Substitutions in a minibinder against a HAD superfamily hydrolase

The target is a HAD superfamily hydrolase (TIGR01509 family) from Bacteroidota.

Target sequence: MNKAFEAVLFDLNGTIIDDMAFHAKAWHELLVQDLKVDITIERVWKEMYGKNSELFARVLGEGALSEEELNHWSIEKEKRYQAVYRDIIAPIRGFDSFISMLKDQQYKIALGTAAIPFNVEFSLNALNIQSFFDAIVHADDVVLSKPHPEVFLKCASSMGVLPEKCVVFEDSPKGVEAAKNAGMKAVVLTTMHQEEEFNYLDNILLVIKDYSDPRLKTIF

Starting binder sequence: GFGDAGRRLYRALVMFMFFFNQATYDELDKQLKALQASEDTNEDVRRLEKFVEFVAREWEERQ

Computed backbone of the complex, before any changes:
């Protein structure tokens, strides 16, 4: 019997690693201490989506930073995030076994992320999972952010797999919407969002807490 | 990754790092002890435990 799917596409932050709190801490410290912005941690959580440049624009205003300043502060924020998170970085429970099973079953595997290469390299090296991925699409590889499907369509294209044969693992409504816009089904991790936040999306196969969920075997 | 005890400790650590007060420290200490009594013993959990012990010691020395 033919497999229903041939490829699995993972988001990174909130999907492979549960790291968004450390991003929020790094953003808040940088914005308050270095850029002197009067901003609450709650507002930082609300603004933490898309590319780093887009967050700066939402918080500081369009054009507030030059391109050079945007790059400088973006890298500085990621250095602070990495300095703290490196000591405790771990995959979400069951991920190691799940991705090994996908490899053993000969699924194509991709990473489709809003993270910049600096963070992708950090995460994949720290977890020693670089070799599992047949394709990696970062923030620098796309023009349009989720919910635009570009990131996931580039993953599929790079691997020579039709969109309808791909399953996306995501933790965010914008990411699942990007999968829908790409013609792909999704599995949701409830890392950052509750299940009811996804009710407007009709491309969801499962909603899981982590990769130890036995229902994953019914799909793969 | 973390099992249930490890995940509870991880979340307590995040709250302590954000608020850095006695209430969040008390919860961090509670979850550390619960983890140490559990069978959640993988390498990721050991690294988390070591980091939390360091952070807890820093707090205690400031009091």
């Amino acid at each position: 019997m033919n497999k229903a799917f041939e490829a699995v596409l993972f988001d990174l932050n909130g999907t492979i690693i549960d790291d968004m709190a450390f991003h929020a801490k790094a953003w808040h410290e940088l914005l308050v201490q270095d850029l002197k912005v009067d901003i609450t941690i709650e507002r930082v959580w609300k603004e933490m989506y898309g590319k780093n440049s887009e967050l700066f624009a939402r918080v500081l205003g369009e054009g507030a930073l030059s391109e050079e300043e945007l790059n400088h502060w973006s890298i500085e924020k990621e250095k602070r995030y990495q300095a703290v998170y490196r000591d405790i970085i771990a995959p979400i429970r069951g991920f190691d076994s799940f991705i090994s099973m996908l490899k053993d079953q000969q699924y194509k595997i991709a990473l489709g992320t809003a993270a910049i290469p600096f963070n992708v390299e950090f995460s994949l090296n720290a977890l020693n999972i670089q070799s599992f991925f047949d394709a990696i699409v970062h923030a620098d590889d796309v023009v349009l952010s989720k919910p635009h499907p570009e990131v996931f369509l580039k993953c599929a294209s790079s691997m020579g797999v039709l969109p309808e044969k791909c399953v996306v693992f995501e933790d965010s409504p914008k990411g699942v919407e990007a999968a829908k816009n790409a013609g792909m089904k999704a599995v949701v991790l409830t890392t950052m969002h509750q299940e009811e936040e996804f009710n407007y999306l009709d491309n969801i196969l499962l909603v899981i807490k982590d990769y130890s969920d036995p229902r994953l075997k019914t799909i793969f | 990754g973390f099992g249930d005890a490890g995940r509870r400790l991880y979340r307590a650590l995040v709250m302590f790092m954000f608020f850095f007060n006695q209430a969040t420290y008390d919860e961090l200490d509670k979850q550390l002890k619960a983890l140490q009594a559990s069978e959640d013993t993988n390498e990721d959990v050991r690294r988390l435990e070591k980091f939390v012990e360091f952070v807890a010691r820093e707090w205690e020395e400031r009091q």

All structures and binding effects described here are computed predictions, not measurements.

1. The first round pairs V14Q with M17V in the binder's first helix, where Val14 rests against the target's Ala21 and Phe22, and Met17 against Phe22 and Lys25. With both substitutions, the binder is predicted to hold the target more firmly, and the variant becomes the current lead. Gln14 hydrogen-bonds to the target's Asp18, Val17 keeps the methionine's partners, and binder Leu13 now meets Phe22. The new hydrogen bond plausibly helps, but the two effects cannot be separated.

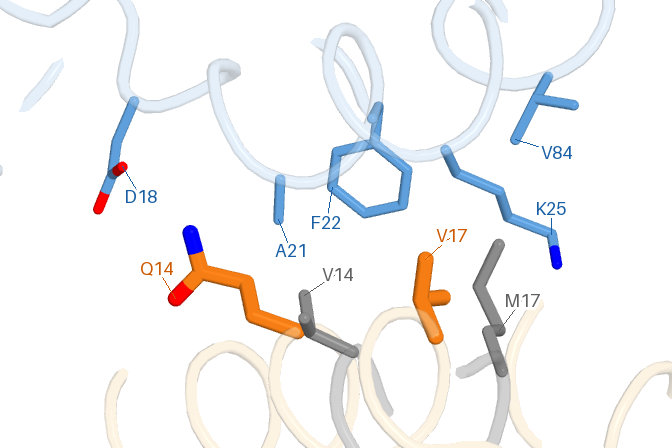
V14Q and M17V, with old side chains in gray, new ones in orange, and target residues including Asp18, Ala21, Phe22 and Lys25 in blue. Here and below, any dashes link polar atoms that lie close in one sampled model; the discussion ignores those that don't recur across predictions.

2. G1K and D44L replace Gly1, which grazes the target's Ala90 and Pro91, and Asp44, which lies against Ala90 from the binder's third helix. The variant shows a large loss of predicted affinity. It cannot be placed reliably on the target, so its contacts are unknown, and either substitution could be responsible.

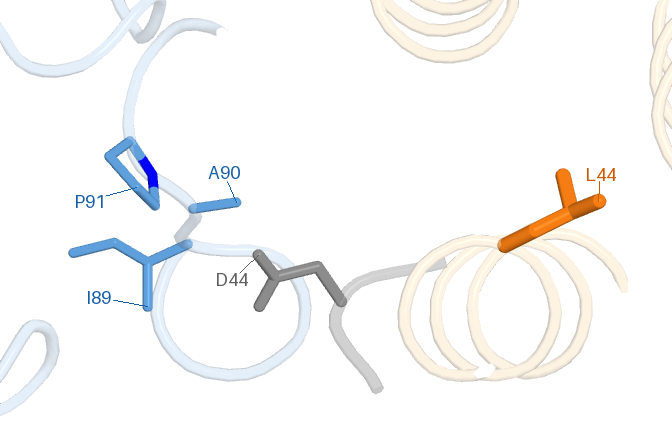
D44L overlaid on the earlier pose, near target Ile89, Ala90 and Pro91.

3. R47A shortens a third-helix arginine that hydrogen-bonds to the backbone of the target's Asp87 and Ile89. The prediction classes it as strongly affinity-reducing. No dependable binding mode emerges. Arginine can donate hydrogen bonds to several backbone carbonyls at once, and a methyl group cannot, so an anchor is probably lost.

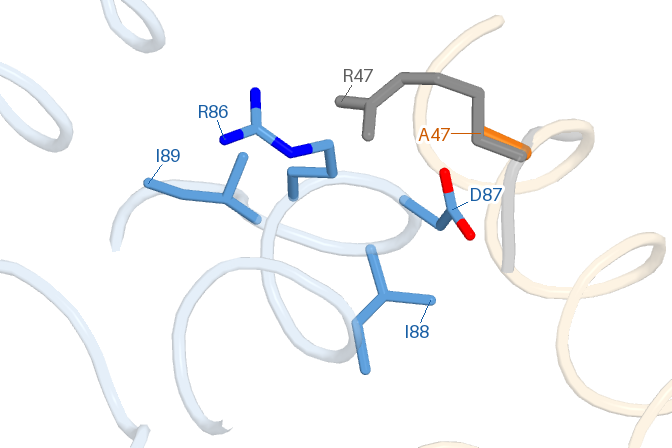
R47A overlaid on the earlier pose, beside target residues Arg86 to Ile89.

4. D44P alone changes the aspartate that touches the target's Ala90. With proline there, the binder is expected to hold the target far less firmly. Its placement is uncertain. Proline lacks both the carboxylate and a backbone amide hydrogen, and may disturb the helix that presents the binder's Arg47.

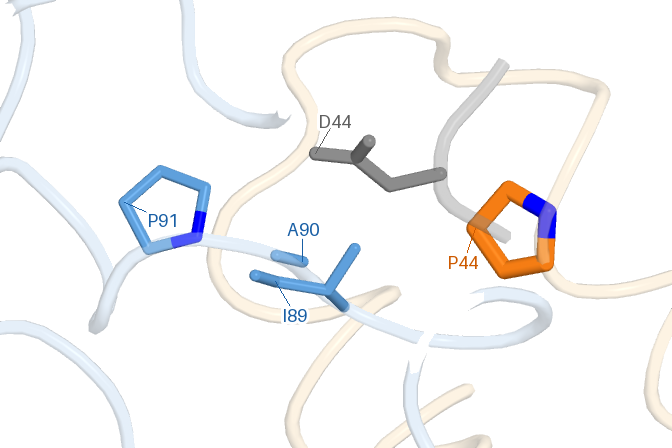
D44P overlaid on the earlier pose, with target Ile89, Ala90 and Pro91.

5. Q14K and F51M replace the glutamine bonded to the target's Asp18 and a third-helix phenylalanine lying on its Val84, Asp87 and Ile88. Predicted affinity falls steeply. No trustworthy complex is available to inspect. Lysine might pair with aspartate in principle, but it may miss the amide's bonding geometry, or flexible methionine may stand in poorly for the ring.

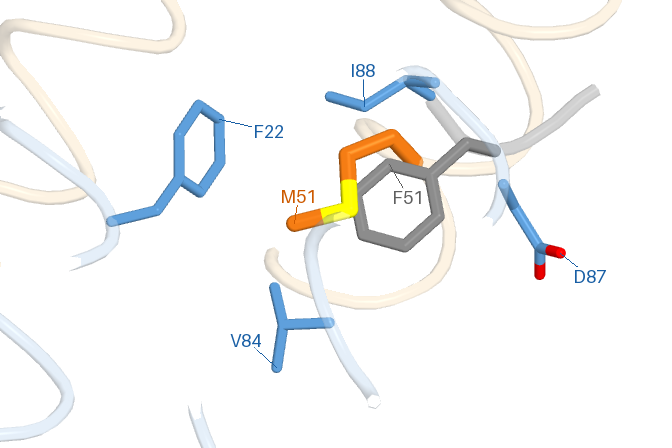
F51M with target Phe22, Val84, Asp87 and Ile88.

6. Y10H and Q14V alter two first-helix partners of the target's Asp18: Tyr10 bonds to its backbone and also leans on Phe22, while Gln14 bonds to its side chain. The pair is computed to be strongly affinity-reducing. The binding mode is unresolved. Valine, the starting residue at 14, offers no side-chain hydrogen bond, and histidine is shorter than tyrosine, so both links may fail together.

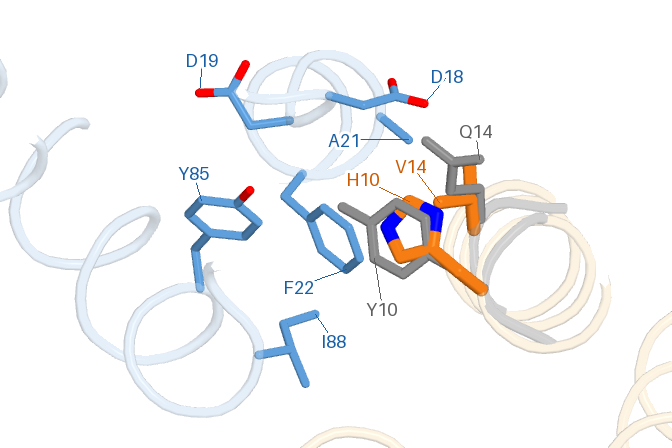
Y10H and Q14V overlaid on the earlier pose, near target Asp18, Ala21, Phe22 and Tyr85.

7. F18L replaces a first-helix ring that contacts the target's Ile41 and Trp45. With leucine, the modelled binder holds the target far more firmly and becomes the current lead. Leu18 keeps both partners and adds Ala21, while binder Phe19 now reaches Ile41. The smaller, branched side chain seems to fit this hydrophobic patch better.

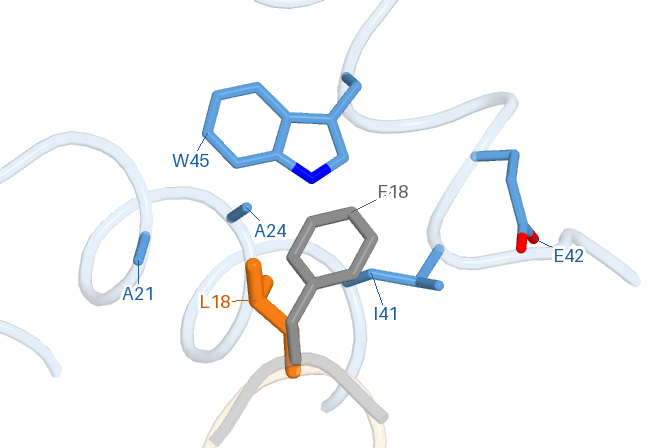
F18L among target Ala21, Ala24, Ile41, Glu42 and Trp45.

8. F2Y and D44S change two residues that sit against the target's Ala90; Phe2, in a loop, also has a backbone hydrogen bond with Arg93. The result is a large predicted loss of affinity. Without a reliable model of the complex, the cause stays open, although this is another unfavorable variant lacking Asp44.

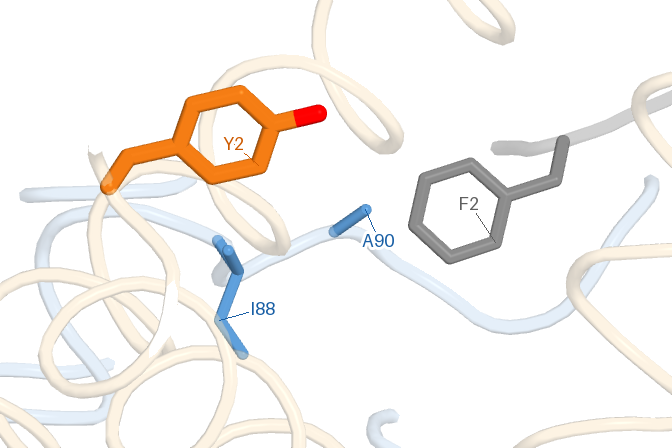
F2Y overlaid on the earlier pose, near target Ile88 and Ala90.

9. F2Q and L13F replace the ring on the target's Ala90 and the first-helix leucine on its Phe22. The prediction marks the pair as sharply affinity-reducing. The binder finds no convincing position. Glutamine may give up useful nonpolar contact, or the larger residue at 13 may crowd Phe22.

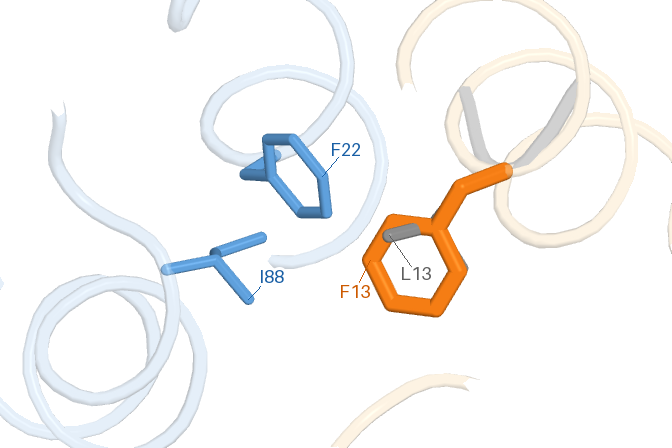
L13F overlaid on the earlier pose, with target Phe22 and Ile88.

10. R7H replaces a first-helix arginine that forms a salt bridge with the target's Asp210 but also lies near the positively charged Arg93. With histidine, the binder is predicted to hold the target less firmly. His7 rests against Arg93, binder Tyr10 gains a hydrogen bond to Tyr85, and binder Phe19 leaves Ile41. Losing the salt bridge probably costs more than easing the repulsion returns.

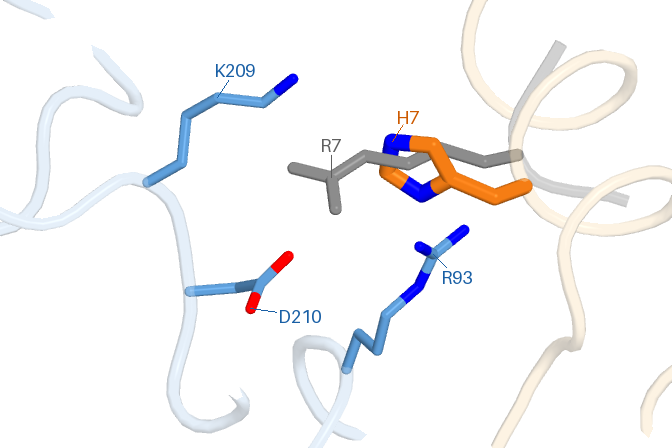
R7H with target Arg93, Lys209 and Asp210.

11. F19Y and F20P fall in the loop after the first helix, where Phe19 touches the target's Ile41 and Phe20 has no consistent partner. The variant gains predicted affinity and becomes the current lead. Tyr19 retains Ile41 and both contacts and hydrogen-bonds to Glu42, whereas Pro20 only brushes Lys25. The added hydroxyl is a likely contributor, though proline may also help by stiffening the loop.

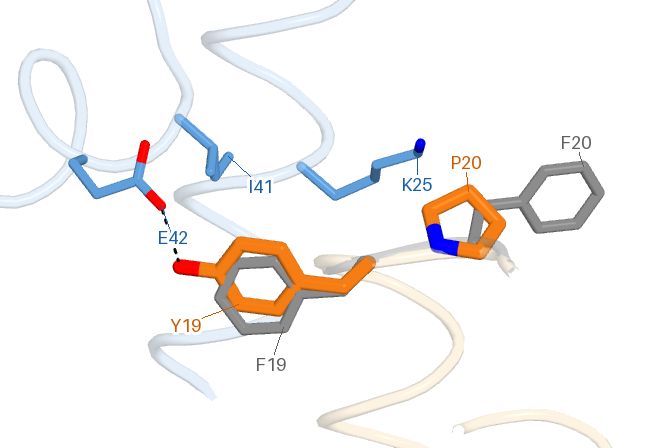
F19Y and F20P with target Lys25, Ile41 and Glu42.

12. G3I and Q14I replace a loop glycine that skims the target's Arg93 and the glutamine that now bonds to both the backbone and side chain of Asp18. The pair is modelled as strongly affinity-reducing. Ile3 settles against Arg93, and Ile14 keeps the contacts with Ala21 and Phe22 but loses the hydrogen bonds; binder Arg7 also slips off Lys209. The lost bonds to Asp18 are the likeliest cause, though G3I may share the cost.

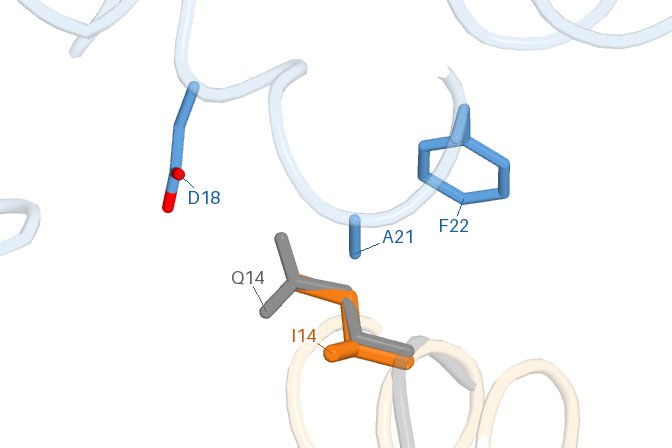
Q14I with target Asp18, Ala21 and Phe22.

13. L48S changes a third-helix leucine that makes only glancing contact with the target's Ile88. With serine, the binder is expected to hold the target much less firmly. No reliable complex results, and so light a contact does not explain the loss. Leucine may instead support the binder's own fold.

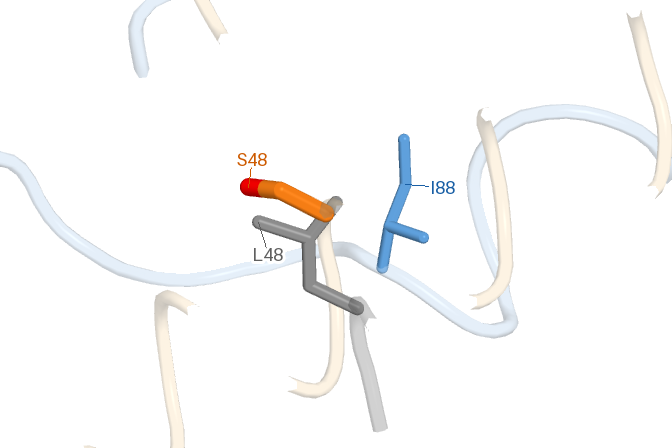
L48S beside target Ile88.

14. L13E and L18V replace the leucine on the target's Phe22 and the leucine amid its Ala21, Ile41 and Trp45. Predicted affinity drops heavily. The new contacts cannot be assigned. A carboxylate against an aromatic surface is likely to be costly, and valine may be too short for the patch that Leu18 fills.

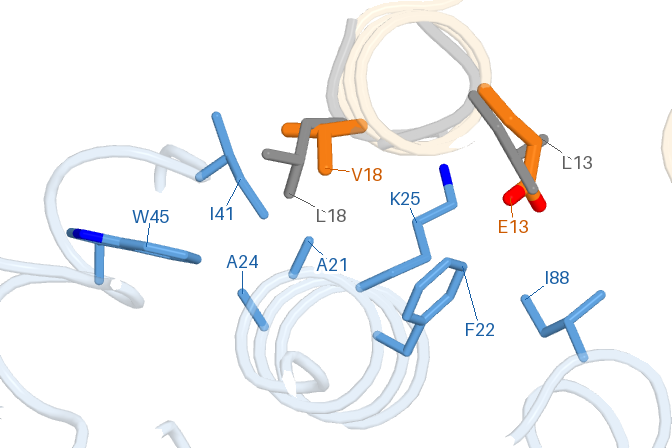
L13E and L18V overlaid on the earlier pose, near target Ala21, Phe22, Ile41 and Trp45.

15. Y19R and F51M remove two rings, one on the target's Ile41 and Glu42, the other on its Asp87 and Ile88. The prediction rates the pair as severely affinity-reducing. The bound arrangement is too uncertain to show whether Arg19 pairs with Glu42. F51M also appears in round 5, which suggests that Phe51 matters, but it is never tested alone.

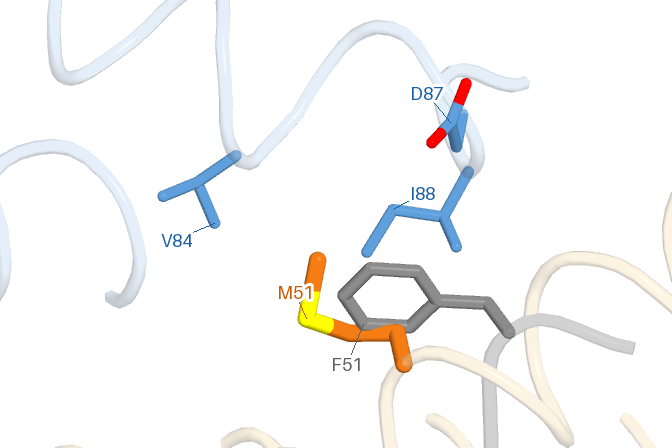
F51M with target Val84, Asp87 and Ile88.

The best design overall comes from round 11. It carries V14Q, M17V, F18L, F19Y and F20P, and its predicted binding is far stronger than that of the start, with a confidently modelled interface.

Final binder sequence: GFGDAGRRLYRALQMFVLYPNQATYDELDKQLKALQASEDTNEDVRRLEKFVEFVAREWEERQ

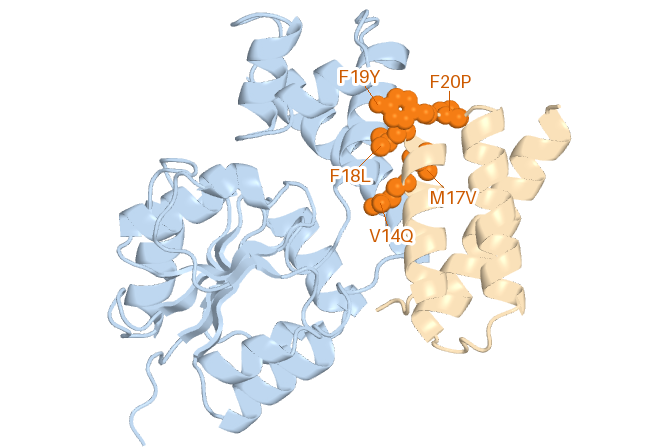
The final complex, with the target in pale blue, the binder in pale orange, and side chains that differ from the start as orange spheres.

Against this target, the predictions favor a first helix that combines hydrogen bonding with compact nonpolar side chains. The binder's Tyr10 and Gln14 bond to the target's Asp18, Leu13 and Val17 cover its Phe22, and leucine suits position 18 better than phenylalanine against Ala21, Ile41 and Trp45. Just beyond the helix, Tyr19 offers a ring to the target's Ile41 and a hydroxyl to Glu42. At the other end, the binder's Asp4 and Arg7 supply opposite charges for the target's Arg93 and Asp210.

Along the target's stretch from Arg86 to Ala90, the predictions favor arginine at binder position 47 to engage the backbone, supported by Phe2, Asp44, Leu48 and Phe51. Single substitutions argue against alanine at 47, proline at 44, serine at 48 and histidine at 7. Paired substitutions caution, less directly, against nonpolar residues at 14, charge or extra bulk at 13, and loss of the ring at 51.